Interviewer: A tryptophan sits on a strand of this site, with valines and glutamates nearby. The target is a phospholipid-binding protein from Psychrobacter: MNIFTLKSVIALTALATLTLSANAFAMDVKFADASWNGKKIPEGQQCLNYDGKSPATPSMTVTDIPVGAESLVFVYNDVSNKRMQNGGHGIVEFLLPKGATSAEIPRVFGHTYEVPVGIEMVAEYRSRAGEVGGAYKPPCSGGKNHLYTVDVQAWQGDMVLAETTVEMGRY

The starting design is a 63-residue minibinder: PPNPKEDFSLEQLEELIEAAKEIVENLEKALEAGDTDESLRSISDFSIIYHLLKRAYKDKKAE

Backbone model:
């Protein structure tokens, strides 16, 4: 009995229909600075409470952005801490030129509300009482090997055209 | 004075309003279920929708 063959044929037709309605290539994100390797947060990029040195987000090159996207939204997370998932480390937006399918994303410094030209703060990071707020909270686990990620979303109006999650590293 | 209706698409505003309604409904379901992850996701989605509305008003006022 070839149950796998029959299910594969049905699933392939449905999957092919979905893939043909969207971008043929998946949106991709690369860190521009080699010190960001996706495995370990670079020394000094942790929060100021743990001796960070002007910590900031990695600069990024985003490619294969769906045609029609108006902006990219960056959702920063500590996925090892349930309270800091889904943008607990801040949410910012990069405005795209019309028709852009790639973008160079500047660094956003931690512990400040100041953002670079082309970036807008969407939601400040989640903070506790007495903590100084800002647009981005650097990794702040105290060296407990938490995994930090960024979700990168391409937006057109109220629609997300593509989303990819990138591991920034552990700290 | 500026012409606010000419500065905003009514269709875009209606789409954002409908998205906001869906997000609030999802948040209510997540709270009833005790689903912290989905609750925080819904709050994050609402922040993005609010930002889109706020930017549209801000950009049109600057013109």
């Amino acid at each position: 009995m070839n149950i796998f063959t029959l299910k594969s044929v049905i699933a392939l037709t449905a999957l092919a229909t979905l893939t043909l309605s969207a971008n043929a290539f998946a949106m991709d994100v690369k860190f521009a600075d080699a010190s960001w390797n996706g495995k370990k947060i670079p020394e000094g990029q942790q929060c100021l409470n743990y001796d960070g040195k002007s910590p900031a987000t990695p600069s990024m090159t985003v490619t294969d952005i769906p045609v029609g996207a108006e902006s990219l939204v960056f959702v920063y997370n500590d996925v090892s801490n349930k309270r800091m998932q889904n943008g607990g480390h801040g949410i910012v937006e990069f405005l795209l030129p019309k028709g852009a399918t790639s973008a160079e994303i500047p660094r956003v410094f931690g512990h400040t509300y100041e953002v670079p030209v082309g970036i807008e703060m969407v939601a400040e990071y989640r903070s506790r009482a007495g903590e100084v707020g800002g647009a981005y909270k650097p990794p702040c686990s105290g060296g407990k090997n938490h995994l930090y990620t960024v979700d990168v979303q391409a937006w057109q109006g109220d629609m997300v055209l593509a989303e990819t999650t990138v591991e920034m590293g552990r700290y | 004075p500026p012409n606010p209706k000419e500065d905003f698409s009514l269709e875009q505003l209606e789409e954002l309003i409908e998205a906001a309604k869906e997000i609030v409904e999802n948040l209510e379901k997540a709270l009833e279920a005790g689903d912290t992850d989905e609750s925080l996701r819904s709050i994050s989605d609402f922040s993005i929708i609010y930002h889109l509305l706020k930017r549209a008003y801000k950009d049109k006022k600057a013109e």

How are its variants judged?

Designer: Structures and binding effects alike are computed, not measured. Each round compares one binder mutation with the parent sequence, the best design so far.

Interviewer: Is R55→Y an upgrade over the parent sequence for binding?

Designer: No, it's predicted to be a large downgrade. R55, on the binder's second helix, forms a salt bridge with target E93 and rests against target L95. With tyrosine, the binder has no reliable placement, probably because a neutral ring cannot replace that charge pairing.

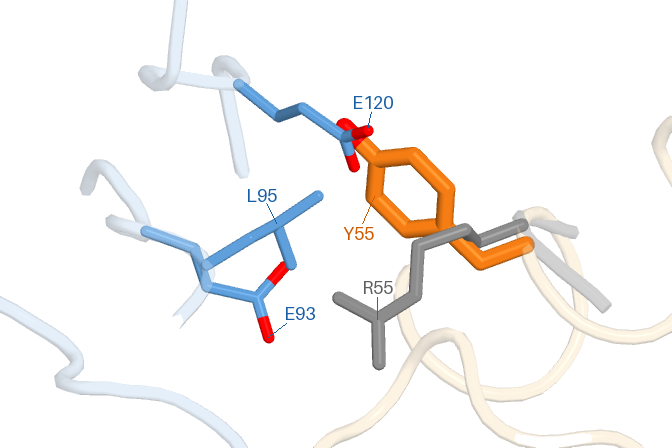
R55→Y laid onto the parent's pose, with the old side chain gray, the new one orange, and target E93, L95 and E120 blue. Dashes in these pictures mark polar contacts in a single prediction; some don't hold up in repeat predictions, and the text doesn't count them.

Interviewer: After R41→E, how well does this binder bind?

Designer: Far less well, by prediction, and its position becomes uncertain. R41, also on the second helix, only grazes target N86, which explains little. The charge reversal may be unwelcome near acidic target E163.

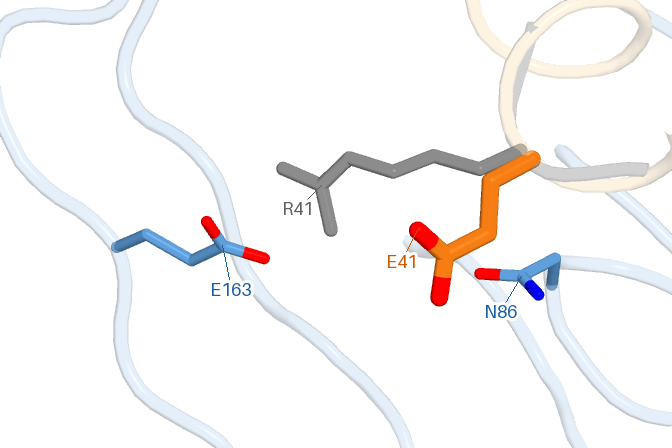
R41→E laid onto the parent's pose, with target N86 and E163.

Interviewer: What does I48→F do to binding?

Designer: It sharply weakens predicted binding. I48, midway along the second helix, nestles against target V73 and the tryptophan, W155. Phenylalanine is also hydrophobic, yet no convincing complex emerges, suggesting its ring is too bulky.

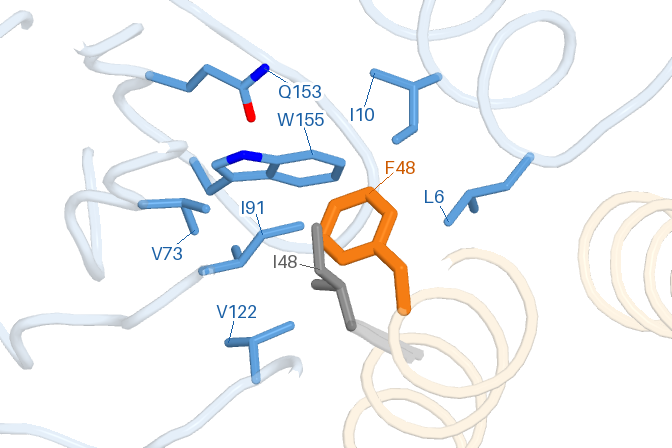
I48→F with target V73, V122 and W155.

Interviewer: Does the H51→K variant retain less affinity than the parent sequence?

Designer: Yes, it's expected to retain far less. Binder H51, a turn further along, hydrogen-bonds to target E93 and E120 and lies against E120 and V122. Lysine could pair with those acids, but the placement becomes unreliable, so positive charge alone seems insufficient.

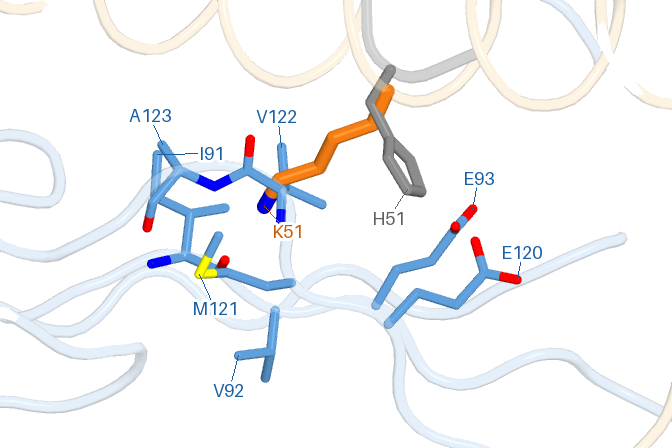
H51→K laid onto the parent's pose, with target E93, E120 and V122.

Interviewer: I'm deciding whether to order H51→W. Does it bind better or worse?

Designer: Much worse; predicted binding drops, with no trustworthy arrangement. Tryptophan keeps a ring and a hydrogen-bond donor but is much larger. Together with lysine, it suggests that histidine's compact shape and nitrogen positions suit these target glutamates.

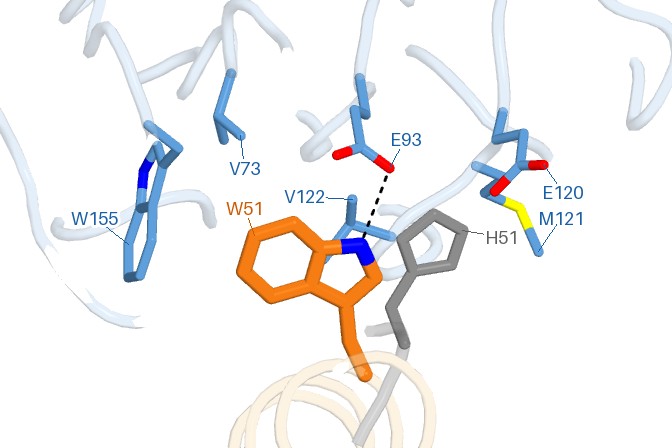
H51→W with target E93, E120, V122 and W155.

Interviewer: Is R55→P an upgrade?

Designer: No, it's a steep computed downgrade, and the binder's position is unresolved. Proline cannot make the salt bridge to target E93, and because it lacks a backbone NH, it may also distort the helix.

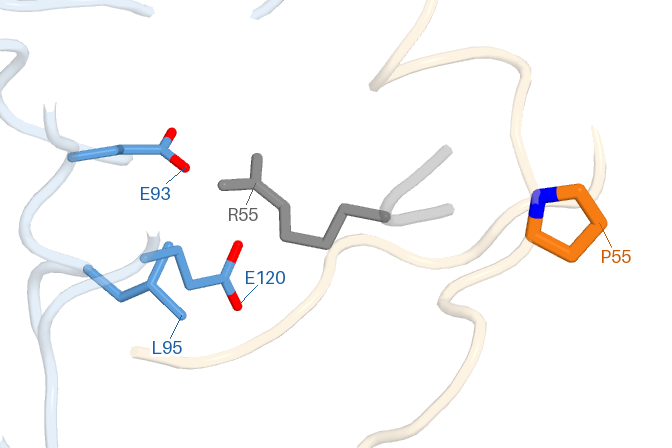
R55→P laid onto the parent's pose, with target E93, L95 and E120.

Interviewer: How well does it bind after P2→V?

Designer: Probably better than before, the prediction says, so V2 enters the parent sequence. Neither residue, in the binder's opening loop, keeps a steady hold on the target here, so the contacts don't explain the gain.

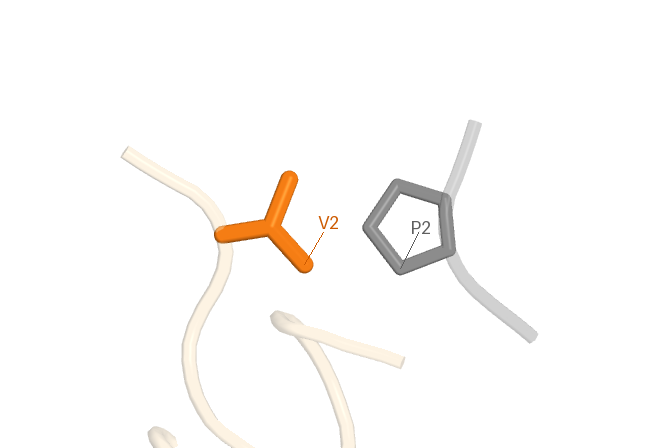
P2→V with the old binder laid onto the new pose and no target residue close enough to draw.

Interviewer: What does I48→V do to binding?

Designer: It greatly weakens modelled binding. In the current parent sequence, I48 fits against target V73, V122 and W155. Valine is just one carbon smaller, yet gives no dependable placement. With phenylalanine also losing, this hydrophobic patch appears to demand a close fit.

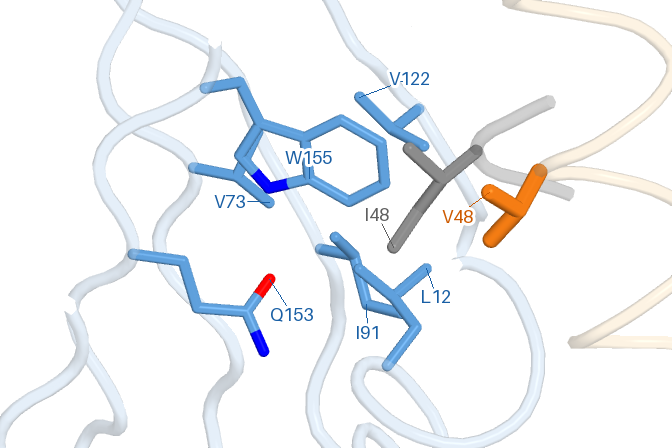
I48→V with target V73, V122 and W155.

Interviewer: Does the L52→K variant retain less affinity?

Designer: No, it's predicted to hold more, and K52 is carried forward. L52, on the second helix, leans on target W155. Lysine keeps that contact, reaches target G157 and adds a salt bridge to target E93. Its carbon chain probably stands in for leucine while its charged tip serves the acid.

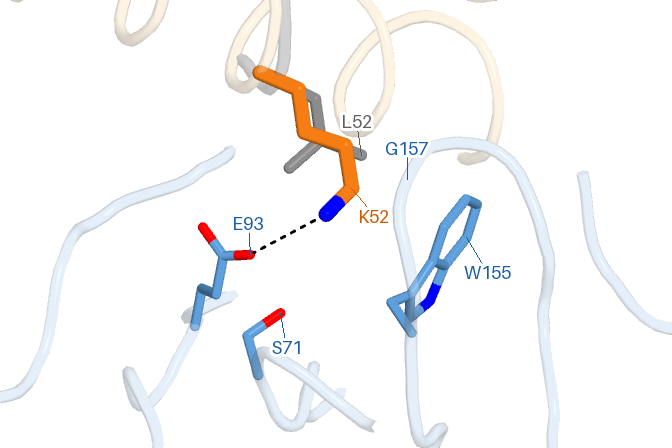
L52→K with target S71, E93, W155 and G157.

Interviewer: Suppose I order D35→A. Does it bind better or worse than the parent sequence?

Designer: Better; computed binding improves, and A35 stays. This binder loop position has no steady target contact before or after, but the binder shifts. Its P1 now meets target M159, and its V2 touches target D158, with a backbone hydrogen bond. Binder L16 and A19 leave D158, as does the like-charged binder E15. The benefit may come indirectly from this repositioning.

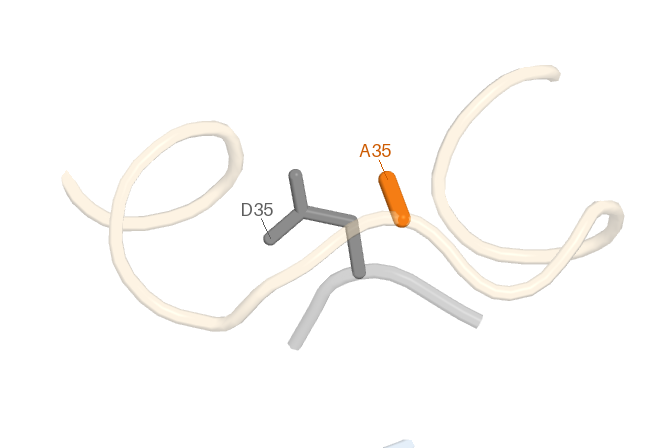
D35→A with the old binder laid onto the new pose and no target residue close enough to draw.

Interviewer: On this parent sequence, is R55→Y an upgrade?

Designer: No, it's again a large predicted downgrade. R55 now bridges both target E93 and E120, whereas tyrosine makes no lasting contact. Binder H51 also stops resting against target E120, and binder P1 leaves target Q156, though binder S44 gains target N86. Apparently the binder's K52 cannot cover for the arginine.

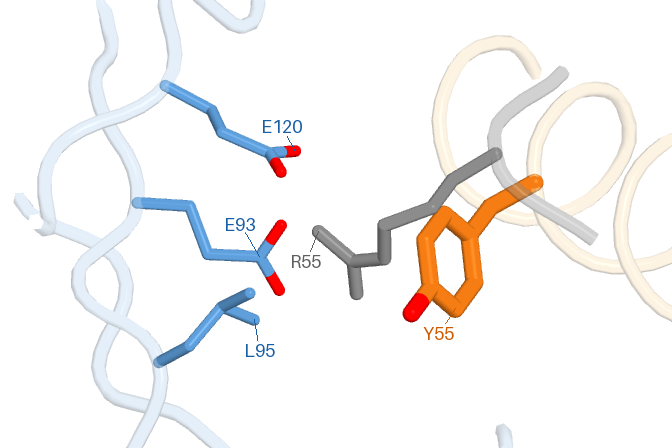
R55→Y with target E93, L95 and E120.

Interviewer: After E15→V, how well does it bind?

Designer: The expectation is about as well as before, so the parent sequence stands. E15, on the binder's first helix, only brushes target S8, and valine finds no steady partner. There seems little to lose here.

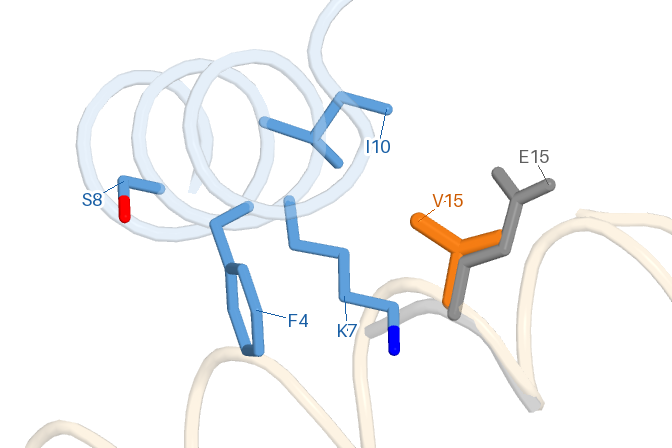
E15→V with target K7, S8 and I10.

Interviewer: And what does E15→F do?

Designer: Nothing notable; predicted binding holds steady, and E15 stays. Phenylalanine lies against target K7 and I10, and binder V2 gains a backbone-to-backbone hydrogen bond with target D158. Extra contact with the target's N-terminal stretch seems to count for little.

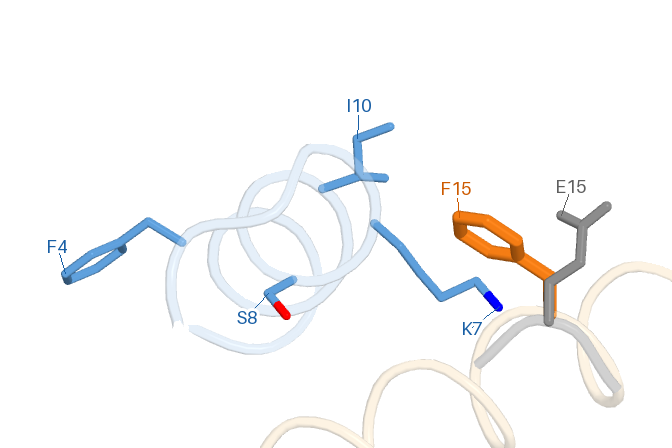
E15→F with target K7, S8 and I10.

Interviewer: Does the L31→Q variant retain less affinity?

Designer: Yes, it's computed to retain less. L31, on the first helix, sits against target loop residues R83 and R126. Glutamine holds neither, and binder E32 loses its salt bridge to target R83, although binder R41 picks up target N86. The contacts alone don't settle the cause; a polar amide may suit this spot less than a hydrocarbon side chain.

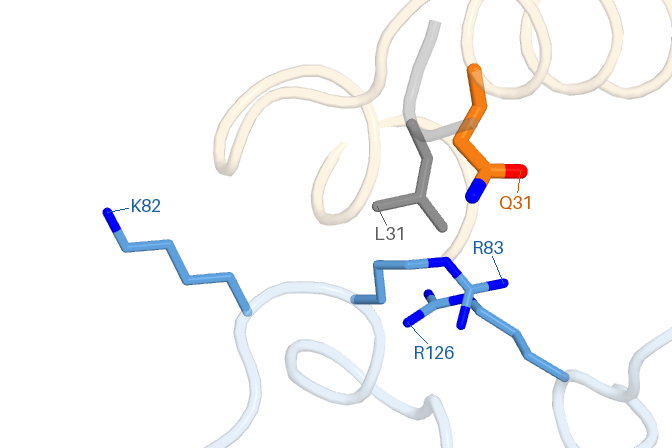
L31→Q with target K82, R83 and R126.

Interviewer: I'm considering ordering I43→L. Better or worse?

Designer: Better; predicted binding improves, and L43 joins the parent sequence. From the second helix, isoleucine skims target N86 and R126, and leucine only R126. But the binder shifts: its L40 settles against target K82 and N86, and its R41 forms a salt bridge with target E163, while its E32 loses the one with target R83. The different branching may help by reseating the helix.

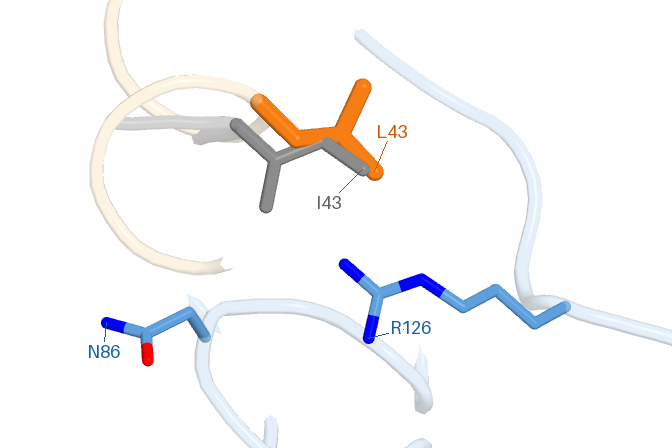
I43→L with target N86 and R126.

Interviewer: Is D45→Y an upgrade?

Designer: No, it's modelled as a sideways move and isn't kept. D45, on the second helix, hardly reaches target W155. Tyrosine presses against target A16 and W155 and hydrogen-bonds to the backbones of target L15 and D158, while binder I49 also meets D158. However, binder R41 loses its bridge to target E163, which may cancel the gains.

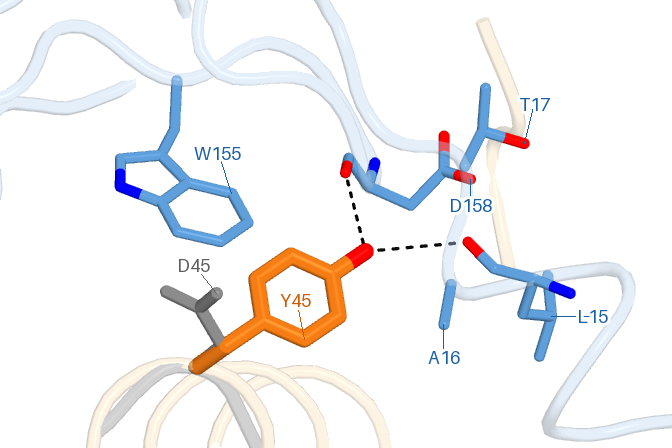
D45→Y with the old binder laid onto the new pose, beside target L15, A16, W155 and D158.

Interviewer: How well does it bind after L31→V?

Designer: Probably about as well as before, by prediction, so L31 stays. The binder shifts, and valine gives up leucine's contacts with target R83 and R126, suggesting those are dispensable.

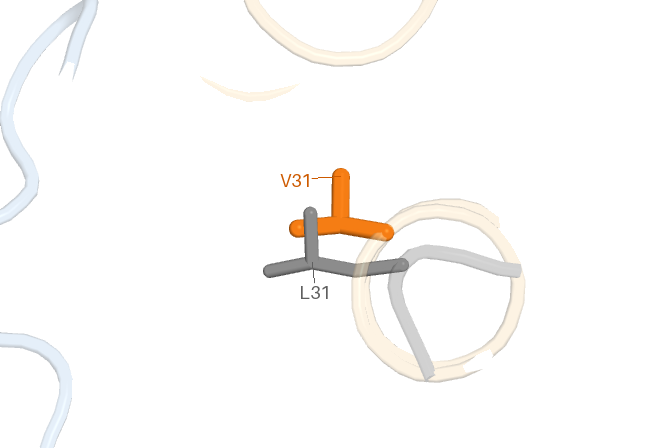
L31→V with the old binder laid onto the new pose and no target residue close enough to draw.

Interviewer: What does L31→I do to binding?

Designer: Nothing notable; computed binding holds, and the parent sequence is unchanged. Isoleucine also lets go of both target arginines. Glutamine's penalty may therefore reflect its polarity, though that comparison involves an earlier parent sequence.

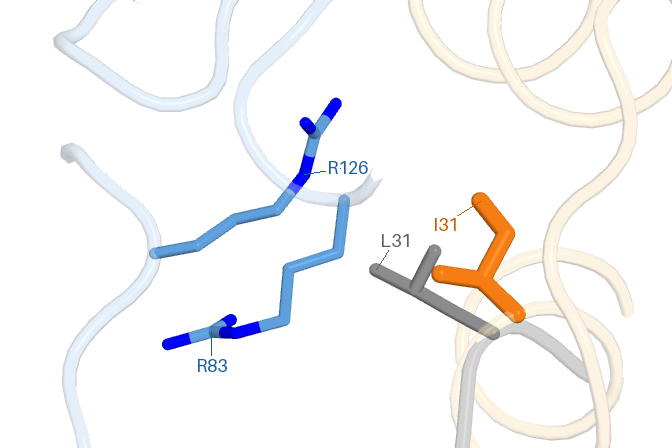
L31→I with target R83 and R126.

Interviewer: Does the P1→Y variant retain less affinity?

Designer: No, it's predicted to retain about the same, and P1 stays. At the binder's tip, proline touches target Q156 and M159. Tyrosine keeps both and adds target G157, while binder V2 gains a backbone-to-backbone hydrogen bond with target D158. Added contact at a possibly mobile terminus seems to buy little.

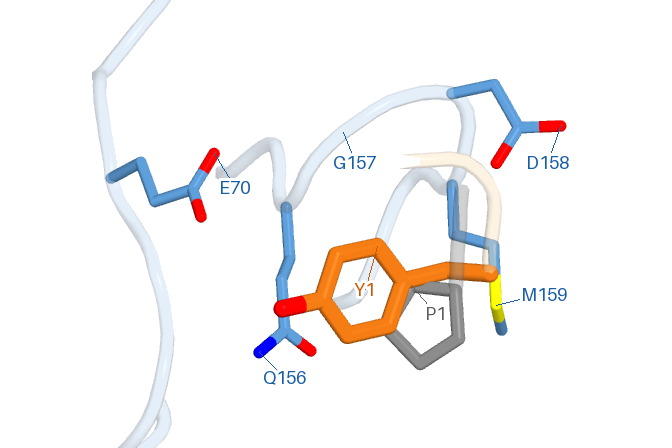
P1→Y with target Q156, G157, D158 and M159.

Interviewer: Which design comes out best overall?

Designer: The one carrying P2→V, D35→A, I43→L and L52→K. It's predicted to bind far better than the start, with a confidently modelled interface: PVNPKEDFSLEQLEELIEAAKEIVENLEKALEAGATDESLRSLSDFSIIYHKLKRAYKDKKAE

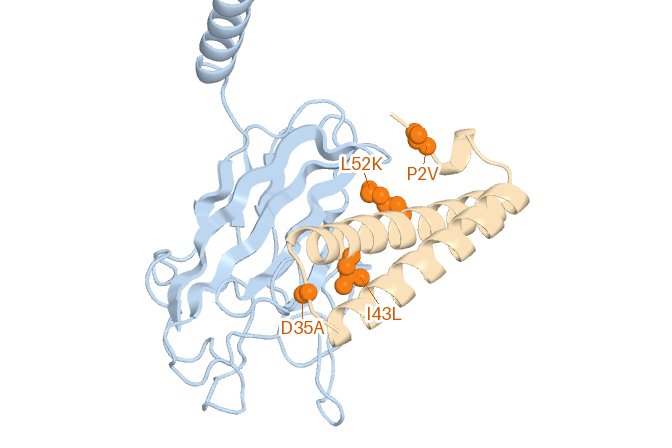
The final complex, with the target pale blue, the binder pale orange, and the side chains that differ from the start as orange spheres.

Interviewer: So what does this target want from a binder?

Designer: The predictions favor a helix that combines close hydrophobic fit with complementary charge. Binder I48 fits target V73, V122 and W155, and binder H51 offers a compact hydrogen-bonding ring to target E120. Binder K52 lies along target W155 while pairing with target E93, and binder R55 bridges both glutamates. Further along the site, binder R41 pairs with target E163, binder D37 with target K82, and binder L40 and S44 rest against target N86.

They also favor binder V2, A35 and L43, perhaps for indirect reasons, and a nonpolar side chain at 31. Aromatic rings at binder positions 1, 15 and 45 add contact without predicted benefit. What they most disfavor is resizing the binder's I48, putting lysine or tryptophan at 51, reversing the charge at 41, or giving up the arginine at 55.